# Shaping a minibinder against glutaredoxin

The starting design is a 67-residue minibinder that rests two helices and nearby loops against a mostly helical patch of its target, glutaredoxin.

Target sequence: MITIYTIPNCDGCRHAIALCKFKHVPYTVIELQSQTDIDQLHQKLGGNRNIRVPLAMHGDTYIGHLPELKKWVDEQTYK

Starting design: SPPPMSIPELVELYALALKDGDKETMEDITQYIGENISPEDFKKEKKKAKKPKIIKAYDIIEKELGI

The target's F22 touches the binder's M5, L10, L13, D28, I29 and Y32, while the binder's L16 lies against target H15. The binder's acidic E9, E12, D22 and D28 form salt bridges with the target's K21, R14, K70 and K23, respectively.

All structures and binding effects here are computed, and none is measured. Each design alters the template, meaning the best binder so far.

## I to R at position 29

Problem: Is the design with I to R at position 29 worse at binding than the template?

Solution: Yes, it is predicted to be far worse. I29, in the binder's second helix, packs against target F22, whereas the arginine design has no reliable pose. A charge is probably costly to bury in this hydrophobic contact.

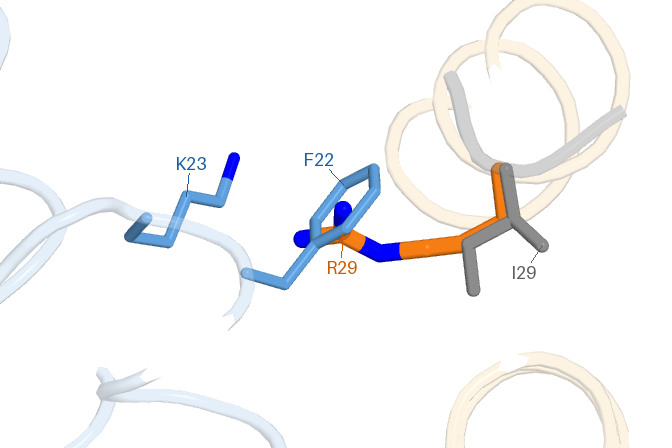
I to R at position 29, overlaid on the template's pose near target F22 and K23, with the old side chain gray, the new one orange and target residues blue. Dashes in these pictures mark polar contacts in a single prediction; the discussion ignores those that don't recur across predictions.

## I to W at position 29

Problem: Indicate whether I to W at position 29 raises, lowers or preserves binding.

Solution: It sharply lowers predicted binding, and no convincing pose emerges. Tryptophan is hydrophobic like isoleucine but much larger, which suggests that room beside target F22 is limited.

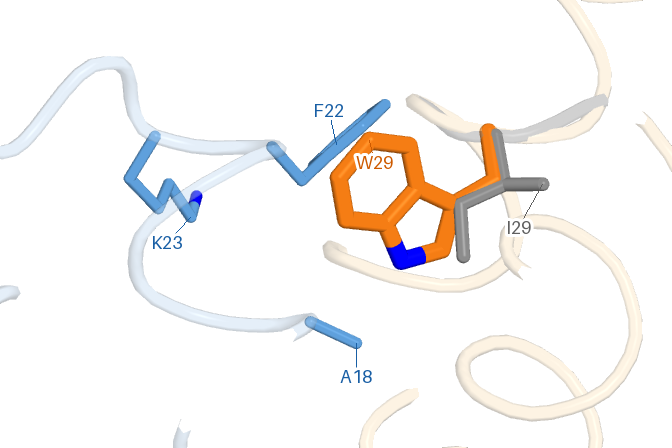
I to W at position 29, overlaid on the template's pose near target A18, F22 and K23.

## E to R at position 9

Problem: Would E to R at position 9 make binding weaker or stronger?

Solution: Weaker, the prediction says. E9, in the binder's first helix, forms a salt bridge with target K21. Reversing the charge plausibly turns attraction into repulsion, though the new pose is too uncertain to show this.

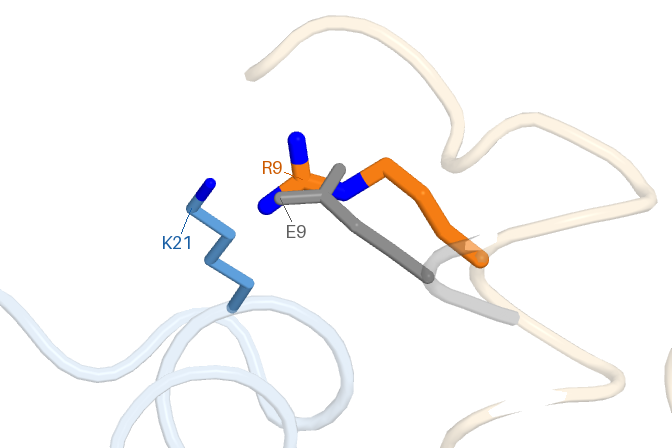
E to R at position 9, beside target K21.

## P to Q at position 2

Problem: Would one anticipate poorer binding from P to Q at position 2?

Solution: No, comparable binding is predicted, and the template stays. P2, in the binder's opening loop, has no steady partner. Glutamine reaches target Y27, but that contact brings no evident gain.

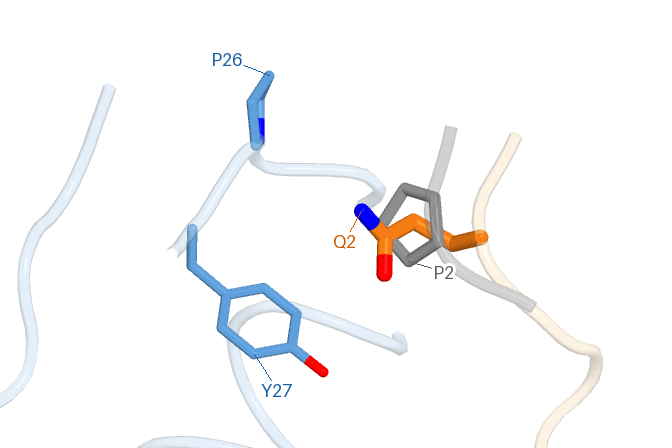
P to Q at position 2, near target P26 and Y27.

## P to E at position 2

Problem: Suppose someone changes P to E at position 2. Is that an upgrade?

Solution: No, it is predicted to be a wash and is not kept. Glutamate only grazes target K21 and H24, consistent with a position on the fringe of the interface.

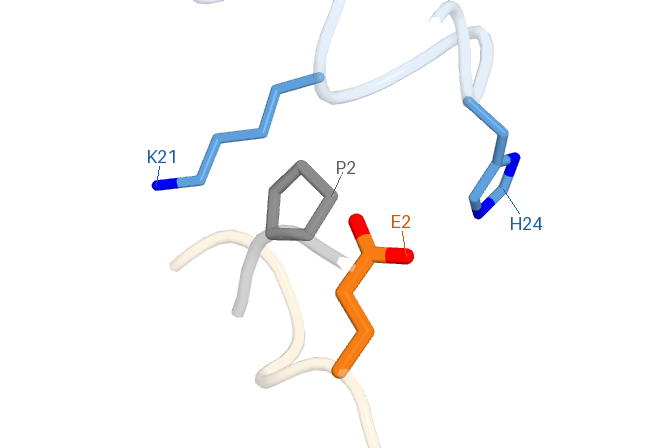
P to E at position 2, near target K21 and H24, with the old binder overlaid on the new pose.

## M to V at position 5

Problem: True or false: M to V at position 5 weakens binding.

Solution: True, predicted binding is weaker. The binder's M5 extends from its loop to target A18, K21 and F22. With valine the placement becomes uncertain, perhaps because a short, branched side chain cannot span that surface.

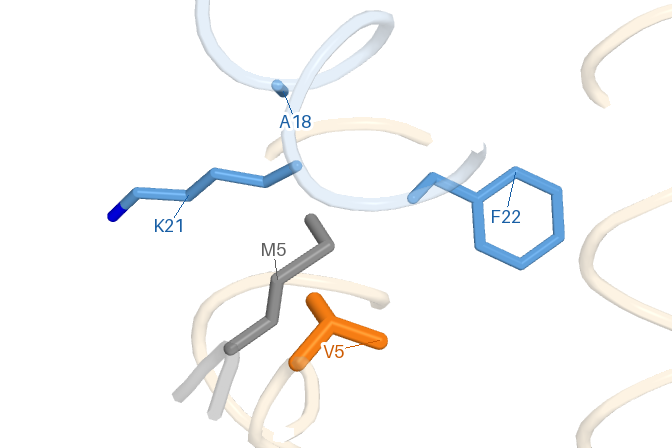
M to V at position 5, with target A18, K21 and F22.

## L to W at position 16

Problem: Does the design with L to W at position 16 bind worse than the template?

Solution: No, it is predicted to bind far better and becomes the template. Leucine at this first-helix position touches only target H15, while tryptophan covers R14 as well. A broad ring probably suits the flat groups of histidine and arginine. The binder's D20 also gains a salt bridge to target K70.

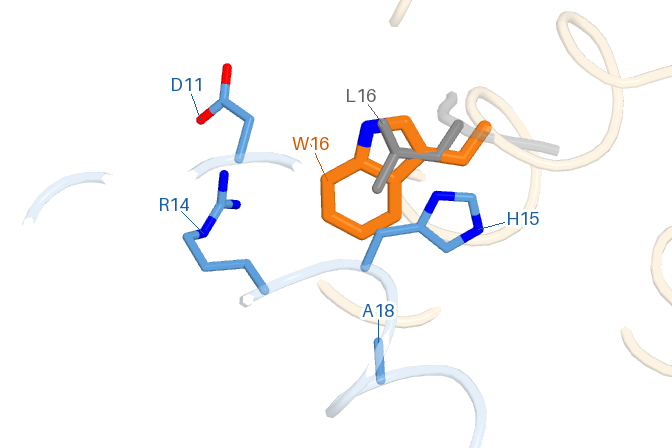
L to W at position 16, with target D11, R14, H15 and A18.

## L to F at position 13, D to Q at 20, D to Y at 28

Problem: Do L to F at position 13, D to Q at position 20 and D to Y at position 28 together raise, lower or preserve binding?

Solution: They greatly lower predicted binding. In the template, L13 touches target A18, L19 and F22, while D20 and D28 pair with target K70 and K23. Losing two salt bridges may be responsible, but with three changes and no dependable pose, none can be singled out.

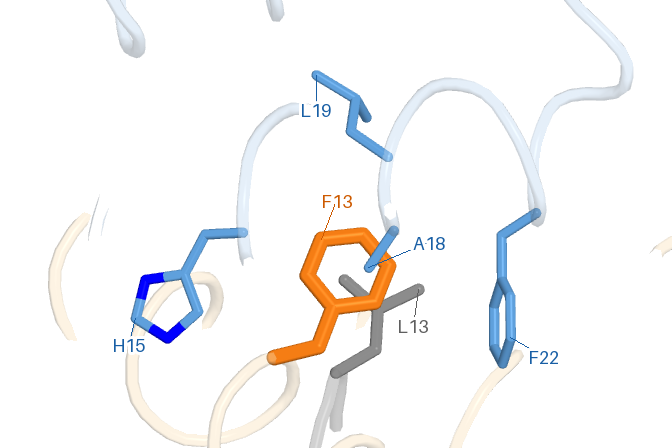
L to F at position 13, with target H15, A18, L19 and F22.

## E to M at position 9, D to Y at 20, I to N at 29

Problem: Would E to M at position 9, D to Y at position 20 and I to N at position 29 give weaker or stronger binding?

Solution: Much weaker binding is expected, with no settled pose. The design removes the acidic partners of target K21 and K70 and makes a hydrophobic neighbor of target F22 polar. Any of these could contribute.

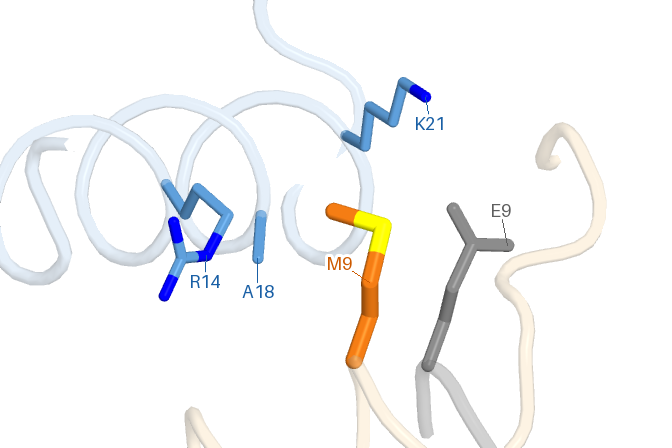
E to M at position 9, with target R14, A18 and K21.

## D to Q at position 28

Problem: Would one anticipate poorer binding from D to Q at position 28?

Solution: No, better binding is predicted, and this design, still carrying W16, becomes the template. The second-helix residue stays against target F22 and trades its salt bridge with target K23 for a hydrogen bond. The binder's T25 now packs against that lysine too, so the longer, neutral amide may allow a closer fit.

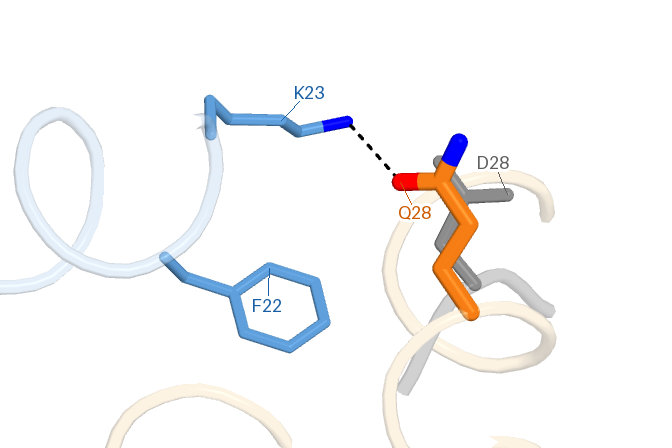
D to Q at position 28, beside target F22 and K23.

## P to N at position 2, Q to E at 28, E to K at 35

Problem: Suppose someone combines P to N at position 2, Q to E at position 28 and E to K at position 35. Is that an upgrade?

Solution: No, it is a predicted downgrade. The template's P2 by now rests on target H24, whereas asparagine merely brushes target V25 and Y27. The binder's E28 restores a salt bridge to target K23, but its T25 loses contact there. Position 35 has no steady partner either way. The lost packing may matter, though no change is isolated.

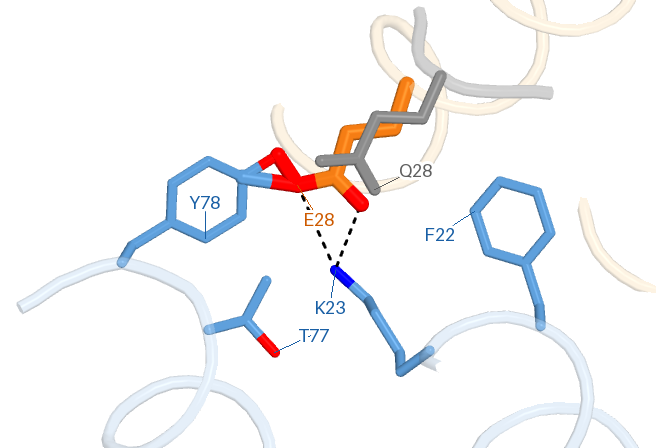
Q to E at position 28, with target F22, K23, T77 and Y78.

## W to L at position 16

Problem: True or false: W to L at position 16 weakens binding.

Solution: True, predicted binding is far weaker. Leucine touches target L66 instead of R14 and H15, and the binder's L13 loses target A18. New packing by binder E12 on target H15 and binder D20 on target K70 apparently cannot replace the ring.

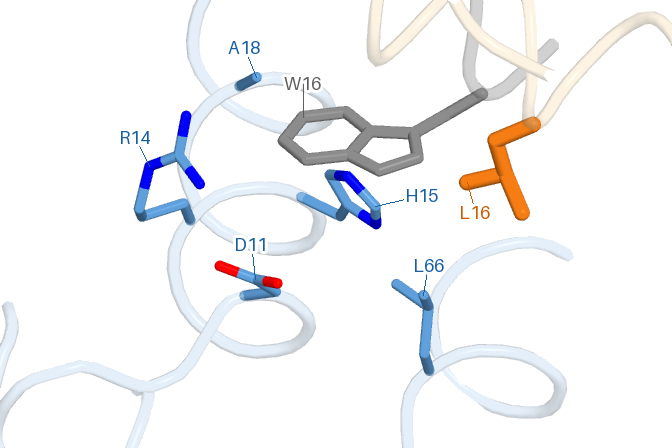
W to L at position 16, with target D11, R14, H15, A18 and L66.

## Q to A at position 28

Problem: Is the design with Q to A at position 28 worse at binding than the template?

Solution: Yes, it is modelled as worse. Alanine still touches target F22 but cannot make the hydrogen bond to target K23. The binder's P2 and T25 also lose their packing on target H24 and K23, suggesting that glutamine steadies this edge.

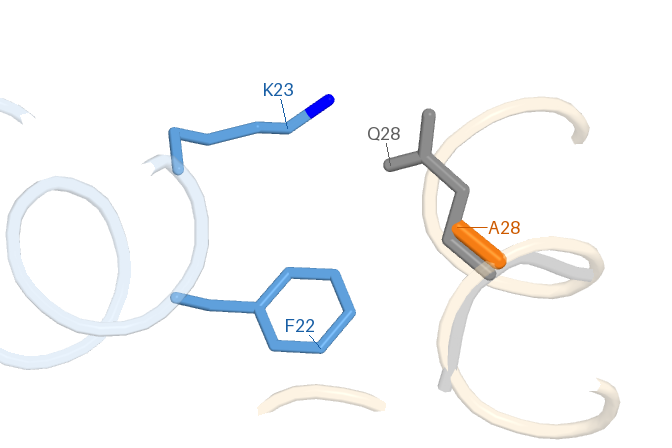
Q to A at position 28, beside target F22 and K23.

## L to V at position 13

Problem: Indicate whether L to V at position 13 raises, lowers or preserves binding.

Solution: It lowers predicted binding steeply, leaving no trustworthy pose. The binder's L13 reaches from the first helix to target A18, L19 and F22, and valine is probably too short to fill that central space.

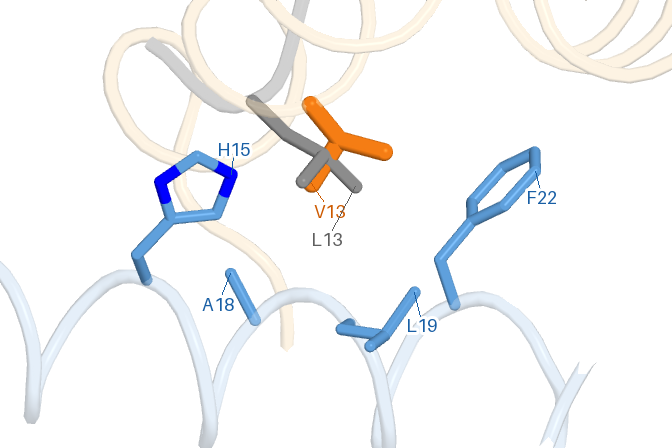
L to V at position 13, with target H15, A18, L19 and F22.

## W to S at position 16

Problem: Would W to S at position 16 make binding weaker or stronger?

Solution: Far weaker, by prediction, and the binder cannot be placed reliably. Small, polar serine presumably offers little of the surface that tryptophan lays across target R14 and H15.

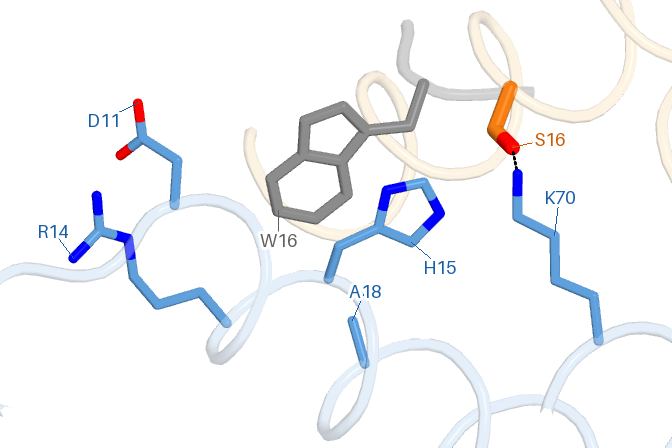
W to S at position 16, with target D11, R14, H15, A18 and K70.

## E to W at position 9, E to M at 12, Q to D at 28

Problem: Would one anticipate poorer binding from E to W at position 9, E to M at position 12 and Q to D at position 28?

Solution: Yes, much weaker binding is predicted, without a clear pose. The binder gives up the acids that pair with target K21 and R14, and it undoes the earlier favorable change beside target K23. Their separate costs are unknown.

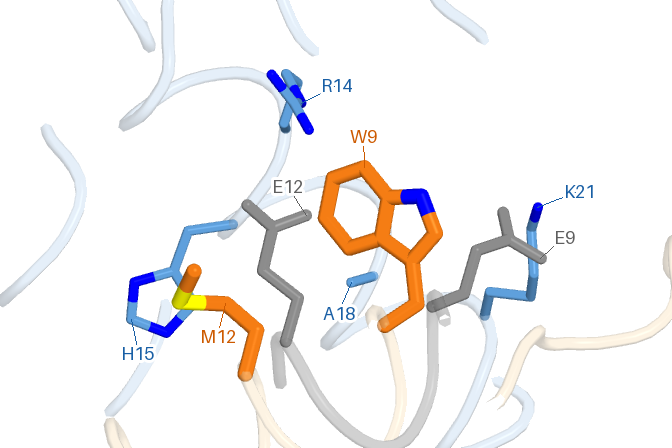
E to W at position 9 and E to M at position 12, with target R14, H15, A18 and K21.

## L to F at position 13, W to F at 16, I to V at 29

Problem: Suppose someone combines L to F at position 13, W to F at position 16 and I to V at position 29. Is that an upgrade?

Solution: Yes, it is a predicted upgrade, and all three are kept. The binder's F13 adds target H15 to A18, L19 and F22, its F16 adds target D11 to R14 and H15, and its V29 retains target F22. Binder E12 gains packing on target R14, although binder T25 loses its packing and hydrogen bond with target K23. The two rings may cover the target helix more fully, but the credit belongs to the combination.

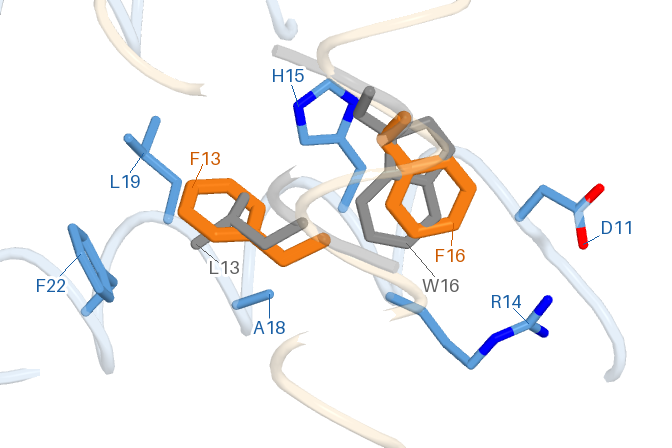
L to F at position 13 and W to F at position 16, with target D11, R14, H15, A18, L19 and F22.

## What glutaredoxin wants from a binder

The best design overall is this last one: SPPPMSIPELVEFYAFALKDGDKETMEQVTQYIGENISPEDFKKEKKKAKKPKIIKAYDIIEKELGI

It differs from the start by F13, F16, Q28 and V29, and it is predicted to bind far better, with a confidently modelled interface.

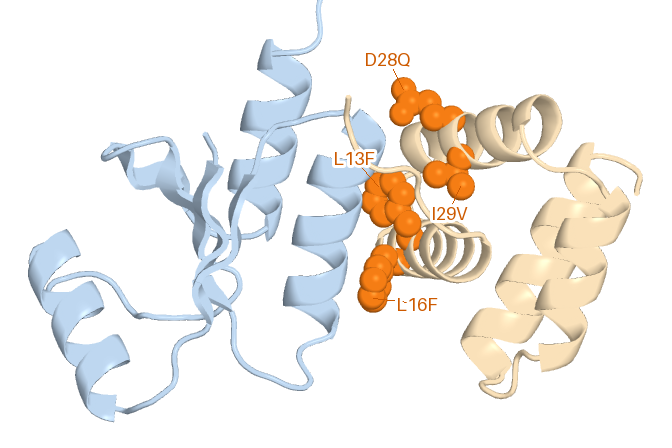
The final complex, with the target pale blue, the binder pale orange and side chains that differ from the start as orange spheres.

The predictions favor hydrophobic cover around target A18, L19 and F22, supplied by the binder's M5, L10, F13, V29 and Y32. Binder position 13 accommodates leucine or, in the final combination, phenylalanine, while position 29 suits a compact isoleucine or valine. Position 16 does best with an aromatic ring over target R14 and H15.

Around this core, they favor keeping the binder's acidic E9, E12 and D22 opposite target K21, R14 and K70, though only E9 is tested alone. Beside target K23, glutamine at binder position 28 is preferred to aspartate or alanine, and position 2 tolerates glutamine or glutamate without gain.

The predictions argue against shortening binder positions 5 or 13 to valine, removing the ring at 16, reversing the charge at 9, or placing arginine or tryptophan at 29.